# A helical minibinder on the loops of a PEBP-like protein

A phenylalanine, set in a loop between a valine and a threonine, was the landmark of our site. The target was a PEBP-like protein from Aspergillus, and its partner was a helical minibinder of 83 residues.

Target sequence: MHLTVFTISYCLLLTSVNGQHEKLFTSRPAFAKYPYPTISLRCHEIGPSGSTLHVDHMAEGAGYVPSLSWPSAARNVREYLLVSEDPDAPLSHSVIHGLYYGIPRVFTGIDHEDFELNEKHDDPYLLKGGFRYGQNRGDTVYLPPRSLPGQGPHRYFYELIALNQPIDRSKLSDRATLEEIEAAIRGKVVGWGAWAGVVKNEG

Starting binder: MKKLQALLKAFIEESASKELTDEQEAMLEDFLKFIQESSDDGDDDPDDFLELMKEYFKEHGVTDEEEASKIIRRFFRFLAANK

The two are predicted to dock like this:
């Protein structure tokens, strides 16, 4: 009768696609008052959280950030932050795939065009969506998921974080780090949501 | 205050043949007409203007939320490009 026990254990492992994982940015002290997601973050283009990523969202293809959507901002929201990370890499910490801040409160979604560089502007970190990017594991705006055969499933989390005050950019380096962002949002978090895409890494 | 209305008009004109469906264009023209007929001159803030546009689309039921979001983001990108 081990099948039922393994099935339950397997399902419990897979239910953690809502951003509730101790390695994730949303588990840090800035989120102490918001331990659970409160924003319904969706990706209509791919499917429910936990869906397999299409090649268009991987380094082997176009490398596009998945199109994300969410409900209108609550009254106390002034802007959003978005973090993309992989906690399943064989490391003691998550691999940061993207870090974006200053997303306007009026937005209820983003797509890959928003992540293109705004080459007309003086700020080299400003994107066409009107927000800025910080450091990821690579040296780019976005580090797309890639196939890693033999490593088993990797969950690529996209975490939308609602703030009741704008981030004070004077306290950030030009290409902001995750640690700088965490310090800058303390006391400002009023909610968050997550969506995860999966790369199965079969083989 | 007329700056944002003029930018919306320019957005509609520049986008109509390439990026906007006839339905989307009609929605934006209806909103522009609504704003032009309003005596509320407090919409010079781009964020407030975009919030009013969003609420107008929601109340008038002319498109689904995903499509309204795309139009608002496209206009936001137009505003950023024309600073």
């Amino acid at each position: 009768m081990h099948l039922t026990v393994f099935t339950i254990s397997y399902c419990l492992l897979l239910t953690s696609v809502n951003g509730q994982h101790e390695k994730l940015f949303t588990s840090r002290p800035a989120f102490a008052k918001y331990p659970y997601p409160t924003i319904s973050l969706r990706c209509h283009e791919i499917g429910p959280s936990g869906s397999t990523l299409h090649v268009d969202h991987m380094a082997e293809g176009a490398g596009y950030v998945p199109s994300l959507s969410w409900p209108s901002a609550a009254r106390n929201v002034r802007e959003y932050l978005l973090v993309s990370e992989d906690p399943d890499a064989p490391l003691s910490h998550s691999v940061i795939h993207g870090l974006y801040y200053g997303i306007p409160r009026v937005f209820t979604g983003i797509d890959h065009e928003d992540f293109e560089l705004n080459e007309k502007h003086d700020d080299p970190y400003l994107l066409k969506g009107g927000f800025r990017y910080g450091q990821n594991r690579g040296d780019t705006v976005y580090l797309p998921p890639r196939s890693l055969p033999g490593q088993g499933p990797h969950r690529y989390f996209y975490e939308l974080i609602a703030l009741n005050q704008p981030i004070d950019r004077s306290k950030l380096s030009d290409r902001a780090t995750l640690e700088e962002i965490e310090a800058a949002i303390r006391g400002k978090v009023v909610g968050w949501g997550a969506w995860a895409g999966v790369v199965k890494n079969e083989g | 205050m007329k700056k944002l209305q003029a930018l919306l008009k320019a957005f509609i004109e520049e986008s109509a043949s390439k990026e906007l469906t006839d339905e989307q264009e009609a929605m934006l023209e209806d909103f522009l007409k609504f704003i032009q007929e309003s005596s509320d001159d407090g919409d010079d803030d781009p964020d407030d203007f975009l919030e009013l546009m969003k609420e107008y689309f929601k109340e008038h039921g002319v498109t689904d939320e995903e499509e309204a979001s795309k139009i608002i983001r496209r206009f936001f990108r137009f505003l950023a490009a024309n600073k």

However believable they may sound, all the structures and binding effects here were computed, and none was measured. Each mutant was made from the best design so far, which we will call the reference, and was compared with it.

## Helices 3 and 4 and the loop around Phe107

We begin in the binder's helix 4 with R73Y, which was expected to reduce affinity. The mutation traded a flexible, positive side chain for an aromatic one. Neither the starting design nor this mutant could be placed reliably on the target, so no contact explained the loss, and Arg73 stayed.

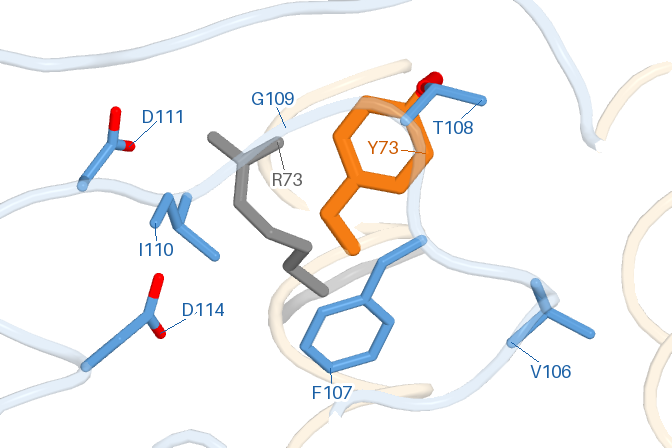
R73Y, with the old side chain in gray, the new one in orange, and target residues Val106 through Asp111 and Asp114 in blue. Here and below, any dashes link polar atoms that lie close in one sampled model; only those that persist from model to model count as bonds in the text.

D47Y, in helix 3, gave a predicted gain. The binder now had a credible position on the target, with its Tyr47 resting against the target's Pro104. Aromatic rings often stack well on proline, so tyrosine probably offered a surface that the small, charged aspartate could not. This mutant became the reference.

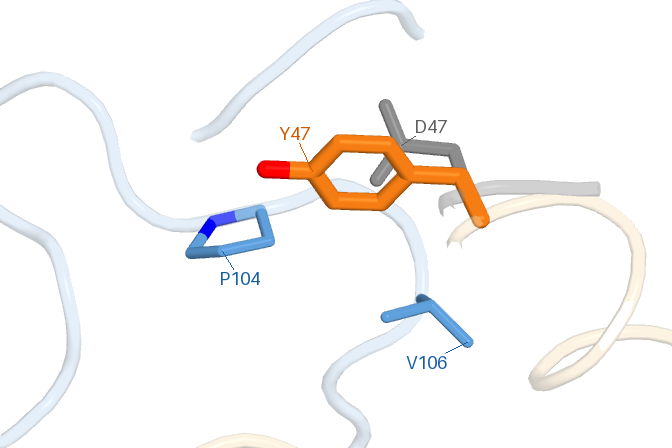
D47Y beside the target's Pro104 and Val106.

## Helix 3 opposite Arg105 and Val106

One turn along the helix, E51K brought a large predicted loss. In the reference, the binder's Glu51 formed a salt bridge with the target's Arg105 and leaned on Val106. Lysine presumably set one positive charge against another, and the complex no longer had a dependable arrangement.

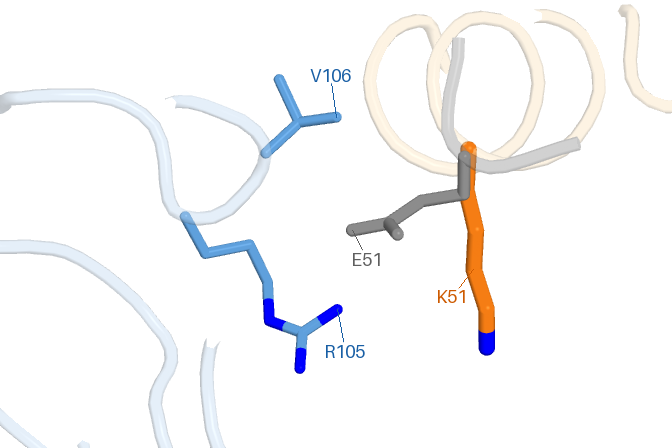
E51K with the target's Arg105 and Val106.

Next door, L50E was expected to reduce affinity sharply. The binder's Leu50 had made a hydrophobic contact with the target's Val106, whereas the mutant's placement was uncertain. A likely reason was the cost of stripping water from a carboxylate to put it against a nonpolar side chain.

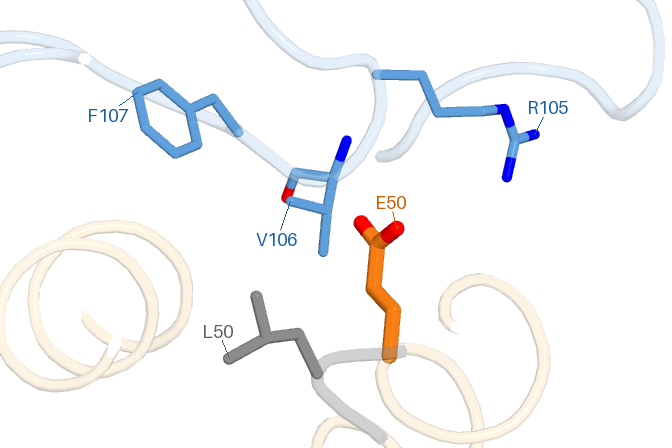
L50E, overlaid on the reference pose, near the target's Arg105, Val106 and Phe107.

Back at position 51, E51N produced a predicted loss. Asparagine was still polar, but it was shorter and had no charge to pair with the target's Arg105. No clear binding mode emerged.

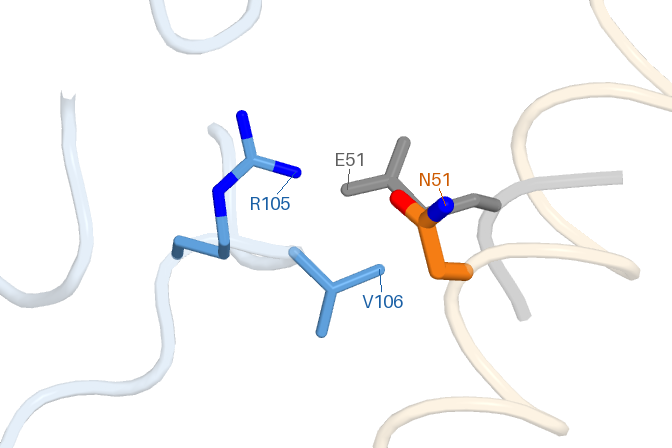
E51N opposite target residues Arg105 and Val106.

E51V, too, was expected to reduce affinity. A valine might in principle have kept the contact with the target's Val106, but it could not replace the salt bridge, and its branched side chain is less at home in a helix. The binder's position was again unresolved.

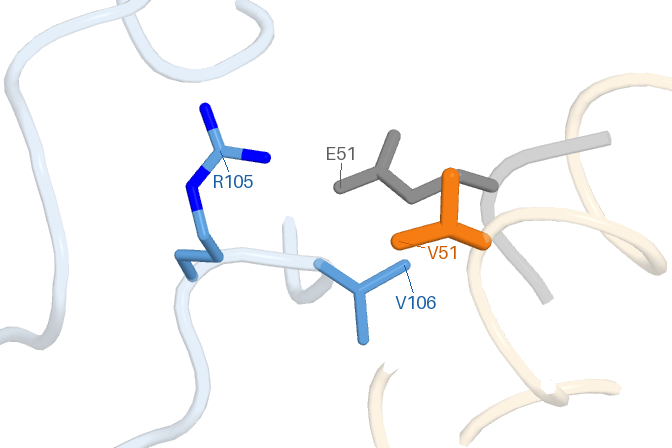
E51V alongside Arg105 and Val106 of the target.

With E51I, the result was another predicted loss. The extra hydrophobic bulk did not restore a reliable complex. Taken together, these mutants suggested that charge mattered opposite the target's Arg105: removing the negative charge hurt, and reversing it hurt more. The reference kept both Leu50 and Glu51.

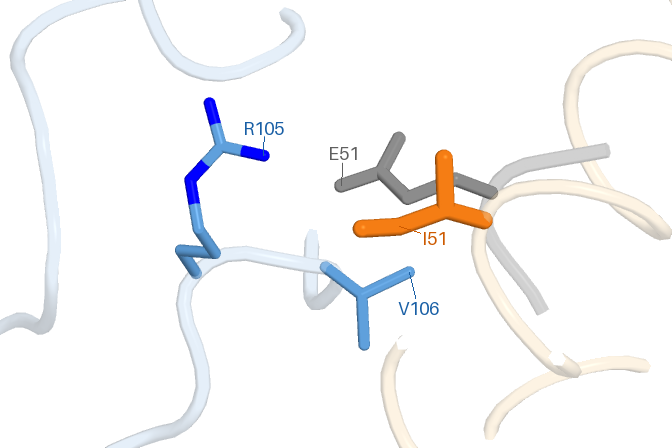
E51I, shown with the target's Arg105 and Val106.

## Helix 4 near His44

E66P left the predicted affinity essentially unchanged. The binder's Glu66 had only grazed the target's His44, while proline sat more closely against it. That contact may have been worth little, or may have been offset by proline's constraint on the backbone. The mutation was not kept.

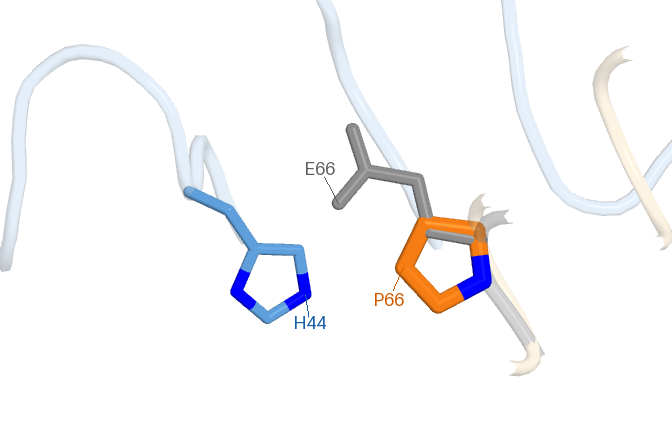
E66P next to the target's His44.

## The surface around Val106

L50Y led to a large predicted loss. Where the binder's leucine had fitted against the target's Val106, tyrosine left no trustworthy model of the complex. Since glutamate had also fared badly, this position seemed to call for a nonpolar side chain of moderate size, and Leu50 remained.

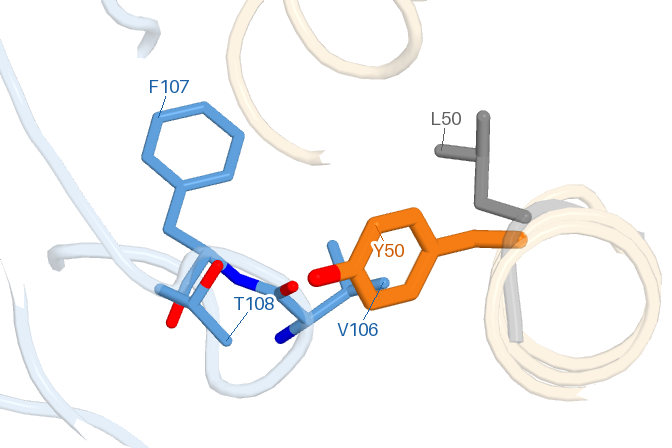
L50Y, superimposed on the reference pose, with the target's Val106, Phe107 and Thr108.

Further along helix 3, K54F was expected to enhance affinity greatly. Both lysine and phenylalanine touched the target's Val106, but phenylalanine plausibly suited that nonpolar partner better, and it removed a positive charge from the neighbourhood of Arg105.

Other contacts shifted as well. The binder's Tyr47 now met the target's Gly102 and hydrogen-bonded to its backbone, and Leu50 reached the target's Pro104. Meanwhile, binder residues Glu51 and Arg77 lost their packing against the target's Val106 and Lys128, respectively. The new reference carried D47Y/K54F.

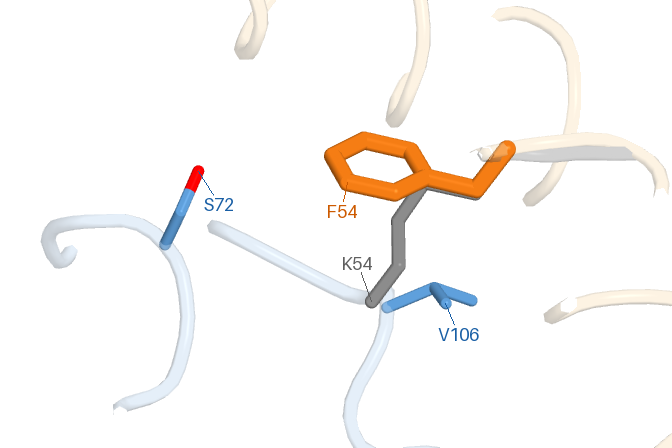
K54F, with the earlier binder laid onto the new pose, near the target's Ser72 and Val106.

## Helix 4 and the stretch from Asn118 to Gly130

The double mutant F76M/A80V delivered a predicted gain. The binder's Phe76 had lain against the target's Pro104, Phe107 and Gly130, and methionine exchanged Pro104 for Gly129. The binder's Ala80 had merely brushed the target, whereas Val80 nestled against Leu126 and Lys128 there and used its backbone to hydrogen-bond with Asn118.

Elsewhere, the binder's Tyr47 left the target's Gly102 to hydrogen-bond with the backbone of Gly130. Binder Arg77 came to rest on target Glu113 and Lys128, and binder Leu50 let go of Pro104. Perhaps a flexible methionine and a fuller valine fitted these loops better, but neither was tested alone. Both joined the reference.

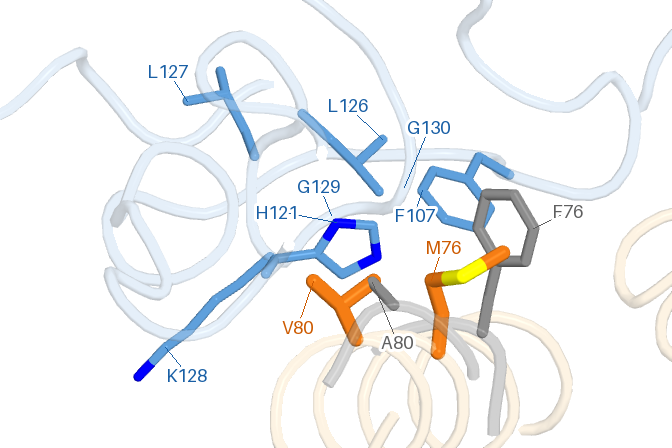
F76M/A80V with the target's Phe107, His121 and Leu126 through Gly130.

E66S/A81N made no appreciable difference to predicted affinity. Binder position 66 only skimmed the target's Thr108 with either side chain. Ala81 had hydrogen-bonded through its backbone to the target's Asn118, while Asn81 instead lay against the target's Glu119 and bonded to its backbone.

The binder's Arg73 added contact with the target's Ile110 and a salt bridge to Asp114. However, binder Ser69 lost its hydrogen bond to the Val106 backbone, and binder Val80 traded its bond to Asn118 for simple packing. These changes apparently balanced out, and the reference stood.

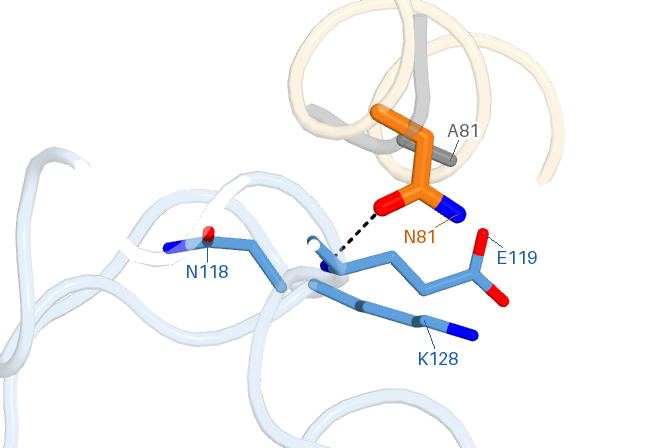
A81N among target residues Asn118, Glu119 and Lys128.

## The loop from Val106 to Asp111

For F54D/R73E, the predicted loss was large. In the reference, Phe54 covered the target's Val106. The binder's Arg73 lay along the target's Phe107 and Gly109, hydrogen-bonded to the Gly109 backbone and formed a salt bridge with Asp111. The mutant could not be positioned with confidence. A charge against Val106 and repulsion from Asp111 were both plausible causes, though their shares could not be separated. Neither mutation was retained.

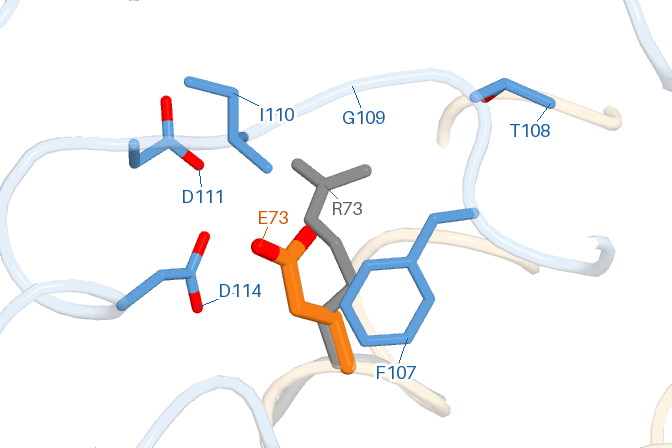
R73E, overlaid on the reference pose, with the target's Phe107 through Asp111 and Asp114.

## Val106 and the edge at His121 and Asp122

F54A/K83F was expected to leave affinity about where it was. Alanine still touched the target's Val106. The binder's Lys83 had rested on the target's His121 and paired with Asp122, while Phe83 found no lasting partner. Binder Arg73 again picked up the target's Ile110 and Asp114, and binder Ser69 and Ala81 lost their hydrogen bonds to Val106 and Asn118, respectively.

The tolerance of alanine hinted that K54F had owed much to removing lysine, although the accompanying mutation made that inference uncertain. The reference did not change.

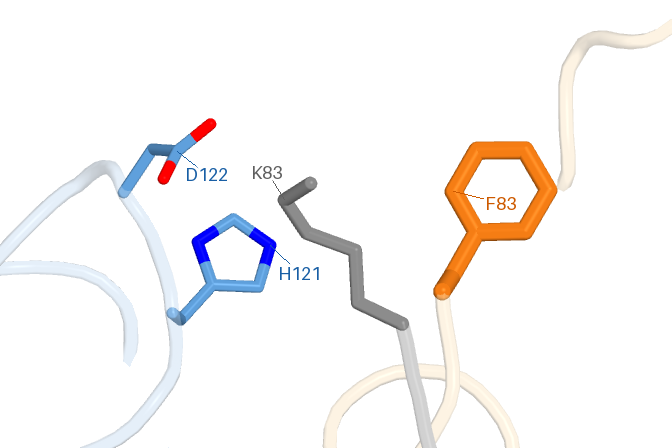
K83F beside the target's His121 and Asp122.

K83T was likewise predicted to be roughly neutral. Threonine gave up the salt bridge to the target's Asp122 and scarcely reached His121. An ion pair at a mobile chain end probably contributed little. The reference kept its lysine.

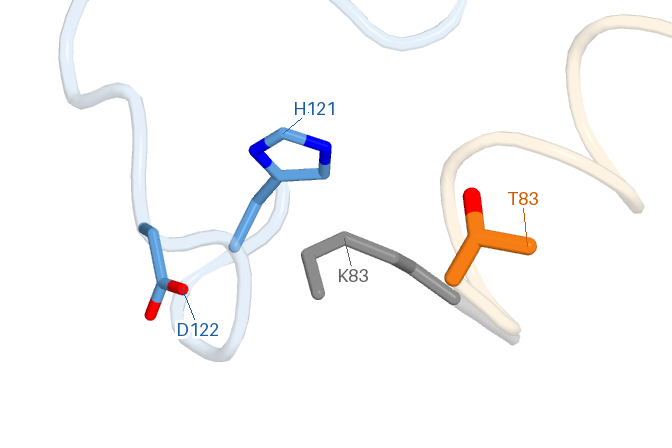
K83T with target residues His121 and Asp122.

## The interface as a whole

The best design was D47Y/K54F/F76M/A80V, with a confidently modelled interface and a large predicted gain over the start.

Final binder: MKKLQALLKAFIEESASKELTDEQEAMLEDFLKFIQESSDDGDDDPYDFLELMFEYFKEHGVTDEEEASKIIRRFMRFLVANK

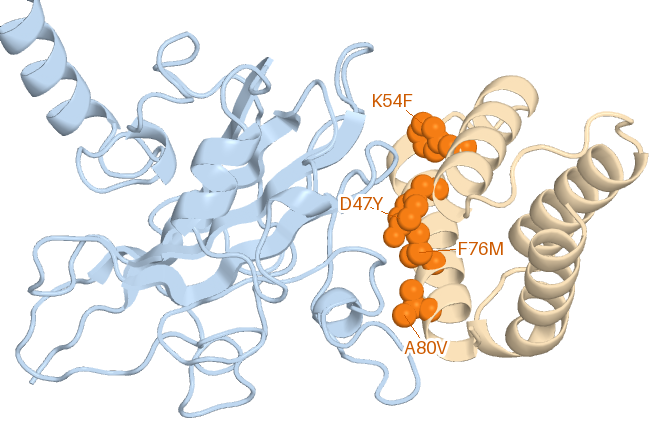
The final complex, with the target in pale blue, the binder in pale orange and the side chains that differ from the start as orange spheres.

So what did this target want from a binder? On helix 3, the predictions favored tyrosine at 47 against the target's Pro104, leucine at 50 and a nonpolar residue at 54 by Val106, and glutamate at 51 near Arg105, although that pair showed packing without a salt bridge in the final model.

On helix 4, they favored keeping arginine at 73, facing the target's Phe107 and Asp111, and combining methionine at 76 with valine at 80 against the loop from Leu126 to Gly130. The binder's Glu65, Ser69 and Arg77 supplied polar contacts with the target's Ser72, Thr108 and Asp114, respectively, but were never varied. Binder positions 66, 81 and 83 seemed tolerant of the changes tried.

The predictions argued against putting glutamate or tyrosine at binder position 50, removing or reversing the charge at 51, placing tyrosine at 73, and making 54 and 73 acidic together.